The binder covered a patch of a bacterial thioesterase where the exposed edge of a β-strand runs beside a cluster of phenylalanines. Such a surface offers backbone hydrogen bonds to a partner strand and aromatic rings to nonpolar side chains.

Target sequence: MTGQVFTVQRRVRFADCDAAGIVFFPRYFEMLNGVVEDWFAGPLEASFRELHVERHVSVPTAAVEARFIAPSRLEDELTFELTVTKLGGASCGLRHRISAGGELRFEATQTIVYVGASLKPEPWPEALRARIAPFVETAP

Starting minibinder, 82 residues: MSLDFVLKKGLRDVIKALVEVLKKYPMEPARLSARPRRRGGRLYLEIDLRIEREDGSELDISIRKDLDSDSDEVEVEISESR

Computed backbone of the complex, before any changes:
């Protein structure tokens, strides 16, 4: 029932890099934002347009912690993997891993919170919670 | 930084401070965290960086913005351990 991994591929572009051709580290976070958005639009069937514009709800980030393990270089083919570390009542812990050629470059954890039209945390809608659940990591 | 939480409050001031820190320490951190912190009843946006230098020393850099304040001030703390 669990252990699914949401995977996205993205090539490192010139705009992602400093003068030495190495990814400027804040760019990783912009890339992660895109991965989360794609996850919501795809497997979760709850695009950000539907959530923010149509329903006036949001999934803001409450915390992030990152490890910068090895540099990524211009034109590297990055593999992004997203899993869920914890699925709470109104919150969700995410794990991000970025690798190239099987070598880990970056890892982060992120906590997101479902915020309804009231601008306060609200429980995940049951359908959305059910679509998140398959991505919960299996216990070691 | 395109995380919604970090973008909502105090982001401009914190980013300016981060840019100044990166000019002085132009190195990729080993670790970075960003989260709200409540201190003395006030809400802060806090970014923490750890930079591991080639000589084995570590720099711990904390950037804090009081989200309840009208001031543009940002607190930056830098500590080094060897």
């Amino acid at each position: 029932m669990t252990g699914q991994v949401f995977t996205v591929q993205r090539r490192v572009r010139f705009a992602d890099c400093d003068a030495a051709g190495i990814v400027f580290f804040p760019r990783y976070f912009e890339m992660l934002n895109g991965v989360v958005e794609d996850w919501f639009a795809g497997p979760l069937e709850a695009s950000f347009r539907e959530l923010h514009v149509e329903r006036h709800v949001s999934v803001p980030t409450a915390a992030v912690e990152a490890r910068f393990i090895a540099p990524s270089r211009l034109e590297d083919e990055l593999t992004f993997e997203l899993t869920v570390t914890k699925l709470g009542g109104a919150s969700c812990g995410l794990r991000h891993r970025i690798s190239a050629g099987g070598e880990l470059r970056f890892e982060a954890t992120q906590t997101i919170v479902y915020v309804g039209a009231s601008l306060k945390p609200e429980p995940w809608p049951e359908a959305l919670r059910a679509r998140i659940a398959p991505f919960v990591e299996t216990a070691p | 930084m395109s995380l919604d939480f970090v973008l909502k409050k105090g982001l401009r001031d914190v980013i300016k401070a981060l840019v100044e820190v990166l000019k002085k320490y132009p190195m990729e951190p080993a670790r970075l965290s960003a989260r709200p912190r409540r201190r003395g009843g006030r809400l802060y946006l806090e970014i923490d960086l750890r930079i591991e230098r080639e000589d084995g020393s570590e720099l711990d850099i904390s950037i804090r913005k009081d989200l309840d304040s009208d001031s543009d001030e940002v607190e930056v703390e830098i500590s080094e351990s060897r």

All structures and effects on binding came from a computer model of the interface, and none was measured.

At the start, the binder's first strand lay along the target's edge, with Ala30, Leu32 and Ala34 forming backbone hydrogen bonds to target Phe68, Ala66 and Val64, respectively. The side chain of Leu32 met the phenylalanine cluster, as did Glu28 and Pro29 in the preceding loop and Leu22 in the binder's first helix. Each step edited the working design, meaning the best one so far.

## Step 1: position 3

Changing Leu3 to Asp in the first helix left the modelled interface about level, and the edit was not kept. Neither side chain had a lasting contact with the target, which may explain why exchanging a hydrophobic group for a charge mattered so little.

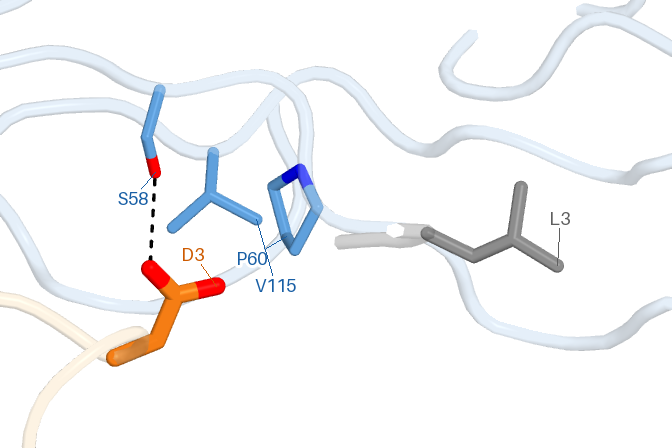
Leu3 to Asp near target Ser58, Pro60 and Val115, with the old binder laid onto the new pose (old side chain gray, new one orange, target residues blue). Here and below, any dashes link polar atoms that lie close in one sampled model; a bond that most other predictions lack is treated as absent in the text.

## Step 2: position 34

Ala34 to Ser, in the first strand, scored below the working design. Alanine had paired through its backbone with target Val64, whereas the variant could not be placed reliably. Serine can form the same bond, so the cost may have come from bringing a hydroxyl next to a nonpolar residue.

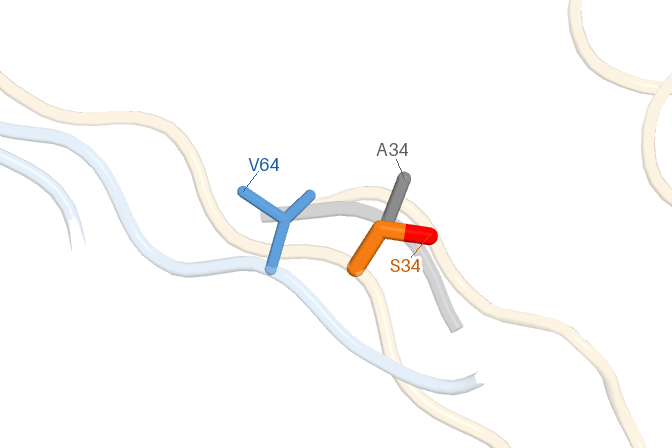
Ala34 to Ser beside target Val64.

## Step 3: positions 29, 32 and 33

With Pro29 to Phe, Leu32 to Tyr and Ser33 to Val together, the modelled interface deteriorated sharply. Pro29 had rested against target Phe25 and Phe68, Leu32 against those rings and Phe29, and Ser33 against target Glu65. No dependable pose emerged. The added rings may have crowded the cluster, but no single edit could be blamed.

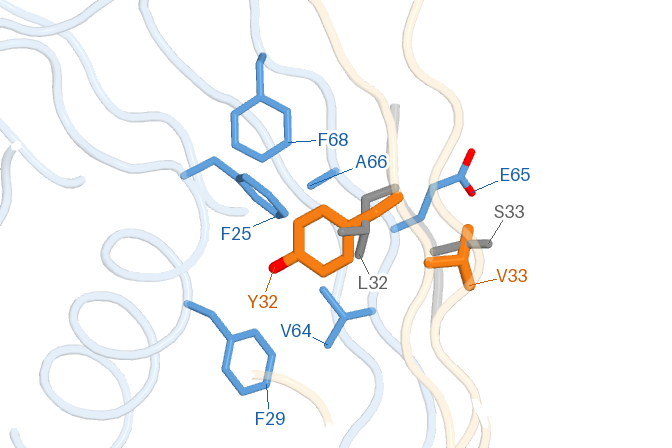
Leu32 to Tyr and Ser33 to Val, with target Phe25, Phe29, Val64, Glu65, Ala66 and Phe68.

## Step 4: positions 29, 33 and 35

Combining Pro29 to Tyr, Ser33 to Lys and Arg35 to Leu was expected to hurt badly. Proline had touched the target's phenylalanines, serine its Glu65 and arginine its Ala63. Lysine could in principle pair with that glutamate, but the variant's placement was too uncertain to show this, and the effects of the edits could not be separated.

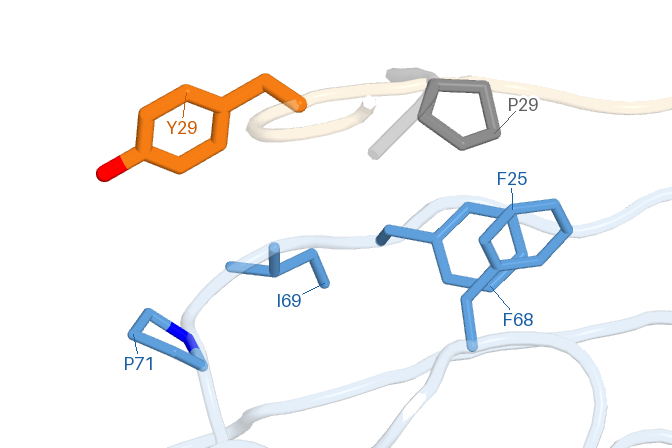
Pro29 to Tyr, overlaid on the earlier pose, with target Phe25, Phe68, Ile69 and Pro71.

## Step 5: position 32

Leu32 to Val alone scored far below the working design. Leucine had reached target Phe25, Phe29 and Phe68, and without it the model found no convincing arrangement. Valine is hydrophobic and well suited to strands, but it is a carbon shorter and probably could not fill the space between the rings.

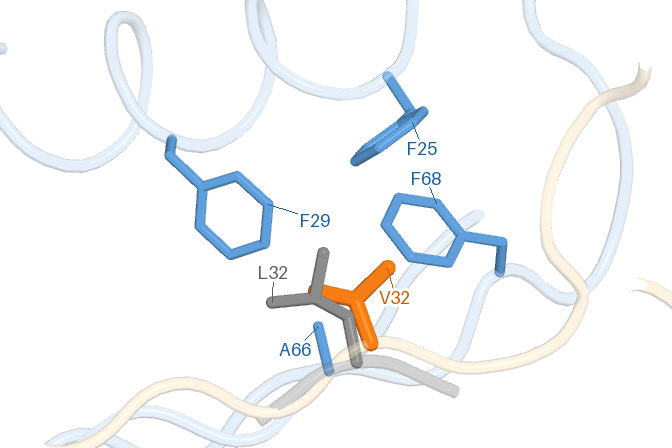
Leu32 to Val among target Phe25, Phe29, Ala66 and Phe68.

## Step 6: positions 28, 32 and 49

Glu28 to Phe, Leu32 to Gln and Leu49 to Met made the modelled interface deteriorate severely. Glu28 had lain against target Phe25 and Phe68, while Leu49, in the binder's second strand, only grazed Phe25. The new contacts were uncertain. A polar amide in leucine's place among the rings was a plausible cause, though the other edits may have contributed.

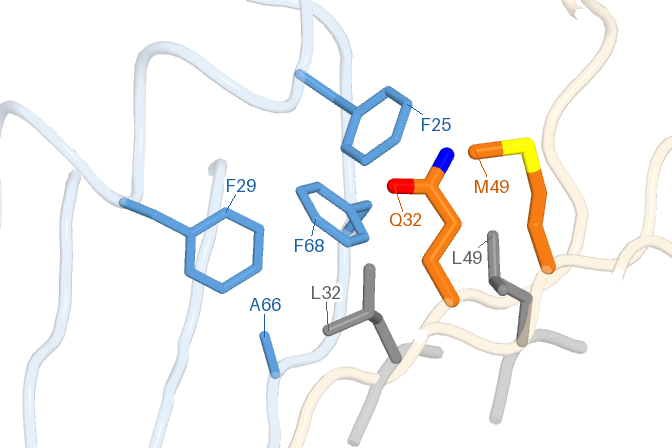
Leu32 to Gln and Leu49 to Met, with target Phe25, Phe29, Ala66 and Phe68.

## Step 7: position 30

Ala30 to Pro, at the start of the first strand, was expected to hurt greatly. Alanine's backbone had been hydrogen-bonded to target Phe68, and the variant had no trustworthy pose. Proline lacks an amide hydrogen and restricts backbone angles, so it likely disrupted the strand pairing.

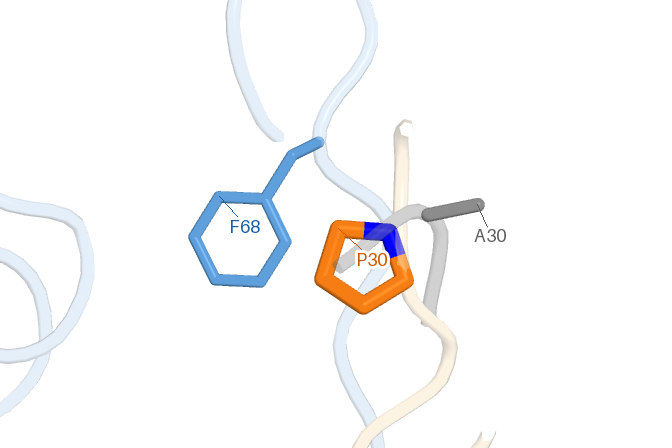
Ala30 to Pro opposite target Phe68.

## Step 8: position 32

After Leu32 to His, the design scored far below the starting sequence, which remained the working design. Leucine's fit against target Phe25, Phe29 and Phe68 gave way to an uncertain placement. Histidine is flat and fairly polar, apparently a poor substitute for a branched hydrocarbon here.

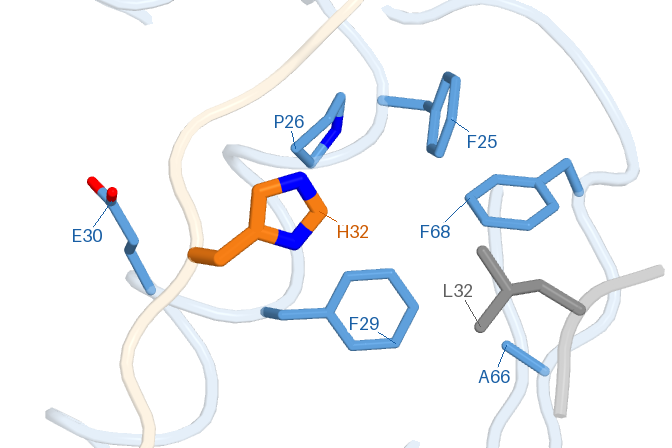
Leu32 to His, overlaid on the earlier pose, with target residues including Phe25, Phe29 and Phe68.

## Step 9: positions 11, 22 and 30

Leu11 to Met and Leu22 to Ala in the first helix, together with Ala30 to Lys, improved the modelled interface, and all three entered the working design. Leu11 had made no persistent contact, but methionine reached target Thr61 and Val64. The smaller Ala22 kept target Phe24 and lost Phe25, while Lys30 preserved the backbone bond to target Phe68.

Elsewhere, binder Ile15 gained target Phe29 and Glu30, and binder Leu18 gained target Pro26. The helix seemed to have settled more fully onto the surface, although no one edit could be credited.

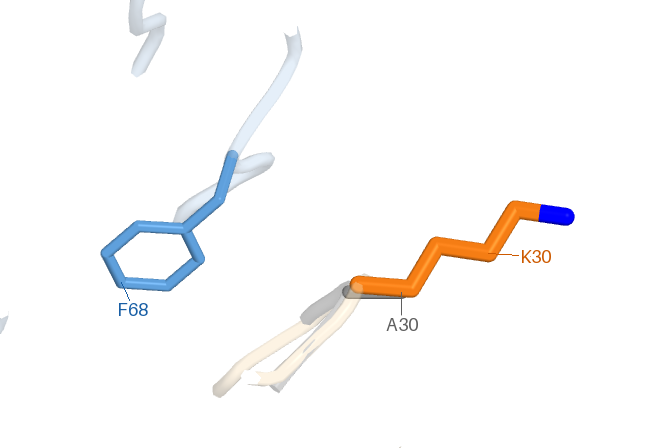
Ala30 to Lys opposite target Phe68.

## Step 10: position 35

Arg35 to Pro scored far below the new working design. Arginine had leaned on target Ala63 and, in this design, formed a salt bridge with target Glu65. The variant could not be positioned with confidence. Proline removed the charge and probably also distorted the pairing strand.

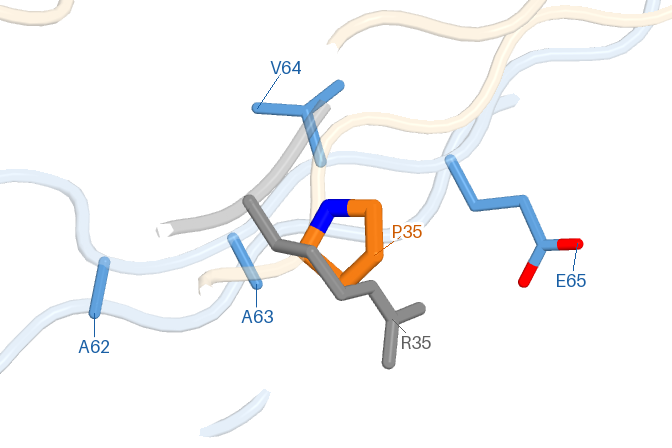
Arg35 to Pro alongside target Ala62, Ala63, Val64 and Glu65.

## Step 11: position 29

When Pro29 to Tyr was tried alone, the modelled interface deteriorated steeply. Proline had nestled against target Phe25 and Phe68, whereas tyrosine yielded no reliable pose. The compact, rigid proline ring may both shape the loop and fit the cluster, which would also agree with steps 3 and 4.

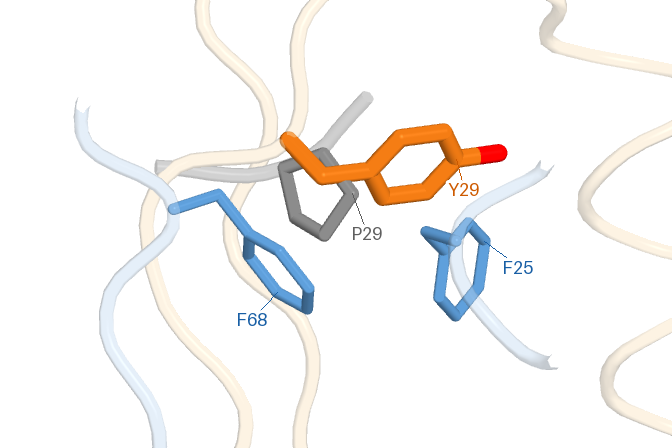
Pro29 to Tyr beside target Phe25 and Phe68.

## Step 12: position 32

Leu32 to Phe was expected to hurt severely. In the working design, leucine touched target Phe29 and Phe68 and bonded through its backbone to target Ala66. The variant's contacts could not be established. Phenylalanine is also strongly hydrophobic, so size and shape seemed to matter as well.

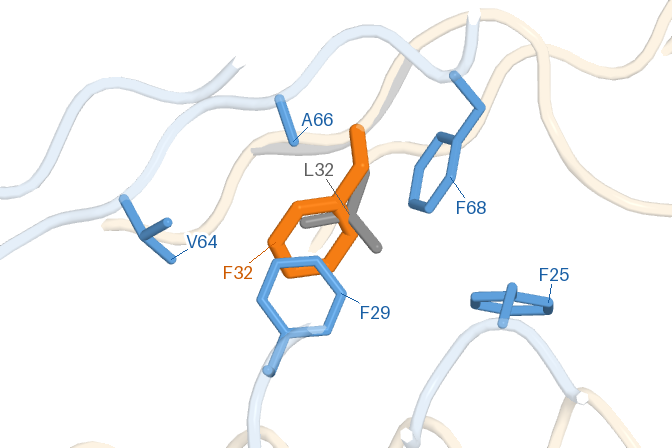
Leu32 to Phe among target Phe25, Phe29, Val64, Ala66 and Phe68.

## Step 13: position 32

With Leu32 to Arg, the binder again scored far below the working design. No credible pose replaced the one that had held leucine against target Phe29 and Phe68. Burying a long, charged side chain in this nonpolar space was presumably too costly.

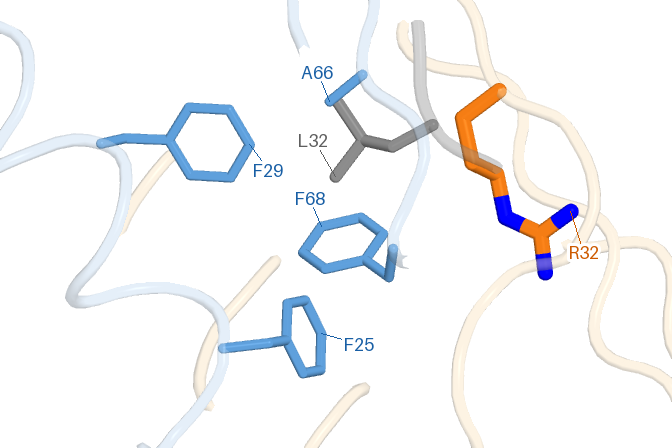
Leu32 to Arg, overlaid on the earlier pose, with target Phe25, Phe29, Ala66 and Phe68.

## Step 14: position 4

Asp4 to Met, early in the first helix, was expected to help and was carried forward. Aspartate had no stable partner on the target, but methionine lay against its Ala62 and Val113. Binder Val6 also gained target Val113, and binder Leu7 formed a backbone hydrogen bond with target Thr61. A flexible nonpolar side chain probably suited this hydrophobic patch better than a carboxylate, which prefers water.

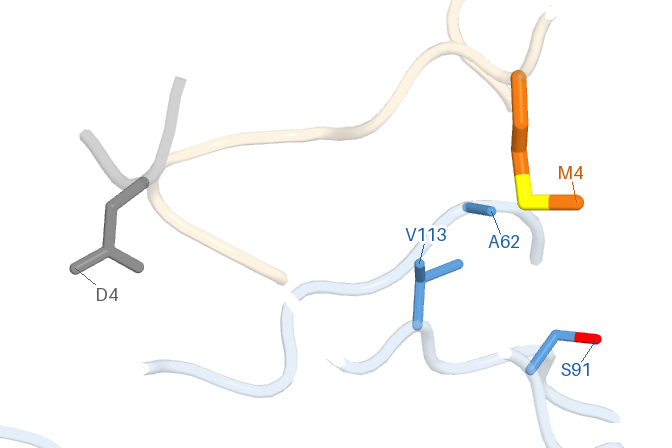
Asp4 to Met with target Ala62, Ser91 and Val113, the old binder laid onto the new pose.

## Step 15: position 5

Phe5 to Glu, one residue further along, caused a large deterioration in the modelled interface. Phenylalanine had only brushed target Ala62, and glutamate instead met target Leu119. Binder Val6 lost target Pro60 and Val113, and binder Leu7 lost its bond to target Thr61, although Leu7 and Ala22 gained target Ala62 and Phe25, respectively. The ring's own light contact did not explain so large a drop, but it may have helped hold the helix in position.

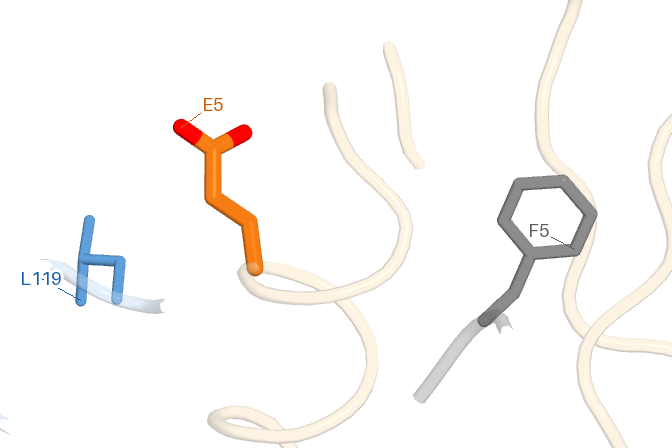
Phe5 to Glu near target Leu119, the old binder laid onto the new pose.

## Step 16: position 11

Met11 to Ser scored below the working design and was dropped. Methionine had by then been touching target Phe29, Asn33, Val64 and Gln110, whereas serine held no regular contact. The pose shifted: binder Ala22 gained target Phe25 and Pro26, but binder Met4, Leu7 and Ile15 lost their respective links to target Val113, Thr61 and Phe29. A short polar side chain seemed unable to bridge the gap from helix to target.

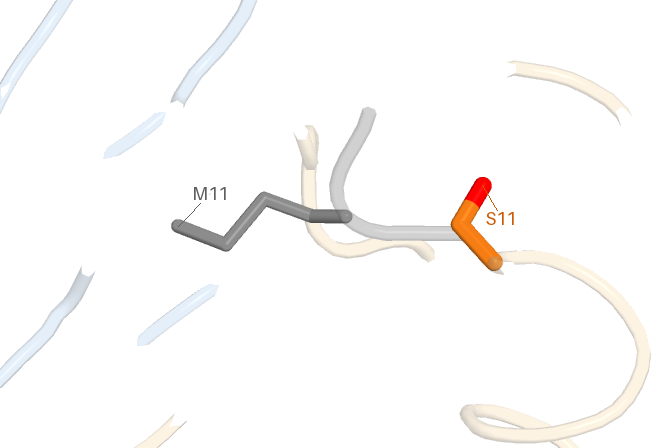
Met11 to Ser, the old binder laid onto the new pose, with no target residue near enough to draw.

## Step 17: positions 31, 33 and 36

Three edits in the first strand, Arg31 to Tyr, Ser33 to Tyr and Pro36 to Leu, were together expected to hurt. Arg31 had sat against the like-charged target Arg67, while Tyr31 merely skimmed target Ala66. Tyr33 engaged target Val64 and Glu65 more fully than serine had, and Leu36 added a backbone bond to the existing contact with target Ala62.

In the binder's helix, Leu7 gained target Pro60, but Val6 lost it, and both Met4 and Val6 lost target Val113. These losses may have outweighed the gains along the strand, and none of the edits was kept.

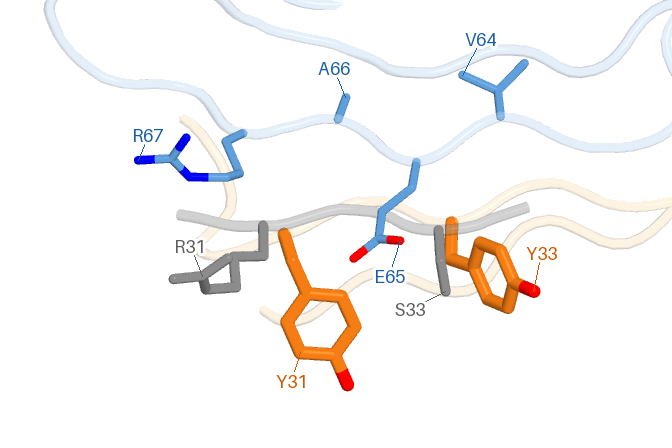
Arg31 to Tyr and Ser33 to Tyr along target Val64, Glu65, Ala66 and Arg67.

## Step 18: position 6

Val6 to Arg, in the first helix, improved the modelled interface and joined the working design. Valine had touched target Pro60, Ala62 and Val113, yet arginine had no consistent contact. Binder Leu7 lost its bond to target Thr61, and binder Met11 lost target Phe29 and Asn33.

In exchange, binder Ser2 met target Leu119 and hydrogen-bonded to its backbone, while binder Met4 reached target Val115. The benefit was presumably indirect, with arginine's preference for water perhaps letting the end of the helix settle differently.

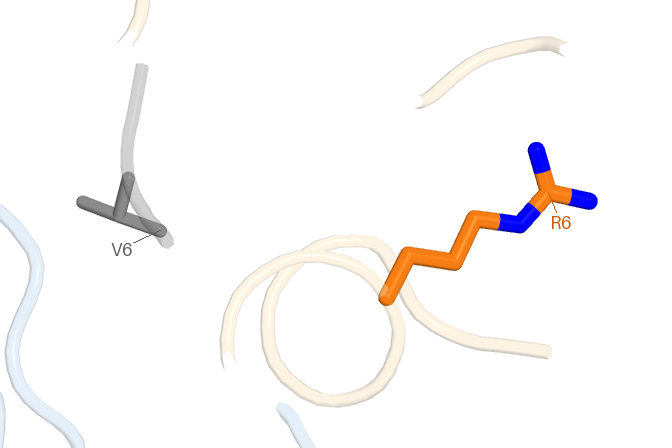
Val6 to Arg, the old binder laid onto the new pose, with no target residue within drawing range.

## The final design

The design from step 18 was the best overall and scored far above the start. It carried Asp4 to Met, Val6 to Arg, Leu11 to Met, Leu22 to Ala and Ala30 to Lys, and its interface was predicted with confidence.

Final sequence: MSLMFRLKKGMRDVIKALVEVAKKYPMEPKRLSARPRRRGGRLYLEIDLRIEREDGSELDISIRKDLDSDSDEVEVEISESR

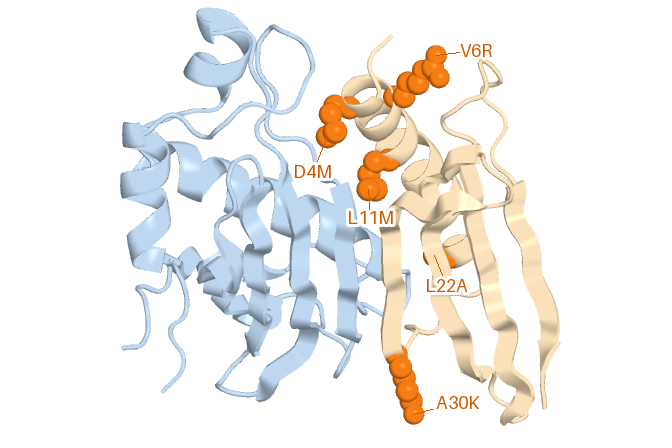
The whole final complex, with the target pale blue, the binder pale orange and side chains that differ from the start as orange spheres.

## What the target wanted

The predictions favored a binder strand paired with the target's edge through positions 30, 32 and 34. Position 30 accepted alanine or lysine, and alanine did better than serine at 34. At the phenylalanine cluster, binder Pro29 and Leu32 outscored every replacement tried, suggesting a need for a compact ring and a medium-sized aliphatic side chain, respectively.

Every gain involved an edit to the first helix. The model favored long, flexible nonpolar side chains at 4 and 11, with Met4 finally lying against target Pro60, Val113, Val115 and Pro121, and Met11 against target Thr61. It also preferred phenylalanine at 5 and arginine at 6, despite little direct contact. Further along, the binder's nonpolar Leu18, Val19 and Ala22 covered target Phe24 to Pro26.

The predictions argued against proline at binder positions 30 or 35, large aromatics at 29, glutamate at 5, serine at 11, and shorter, bulkier or more polar substitutes for Leu32.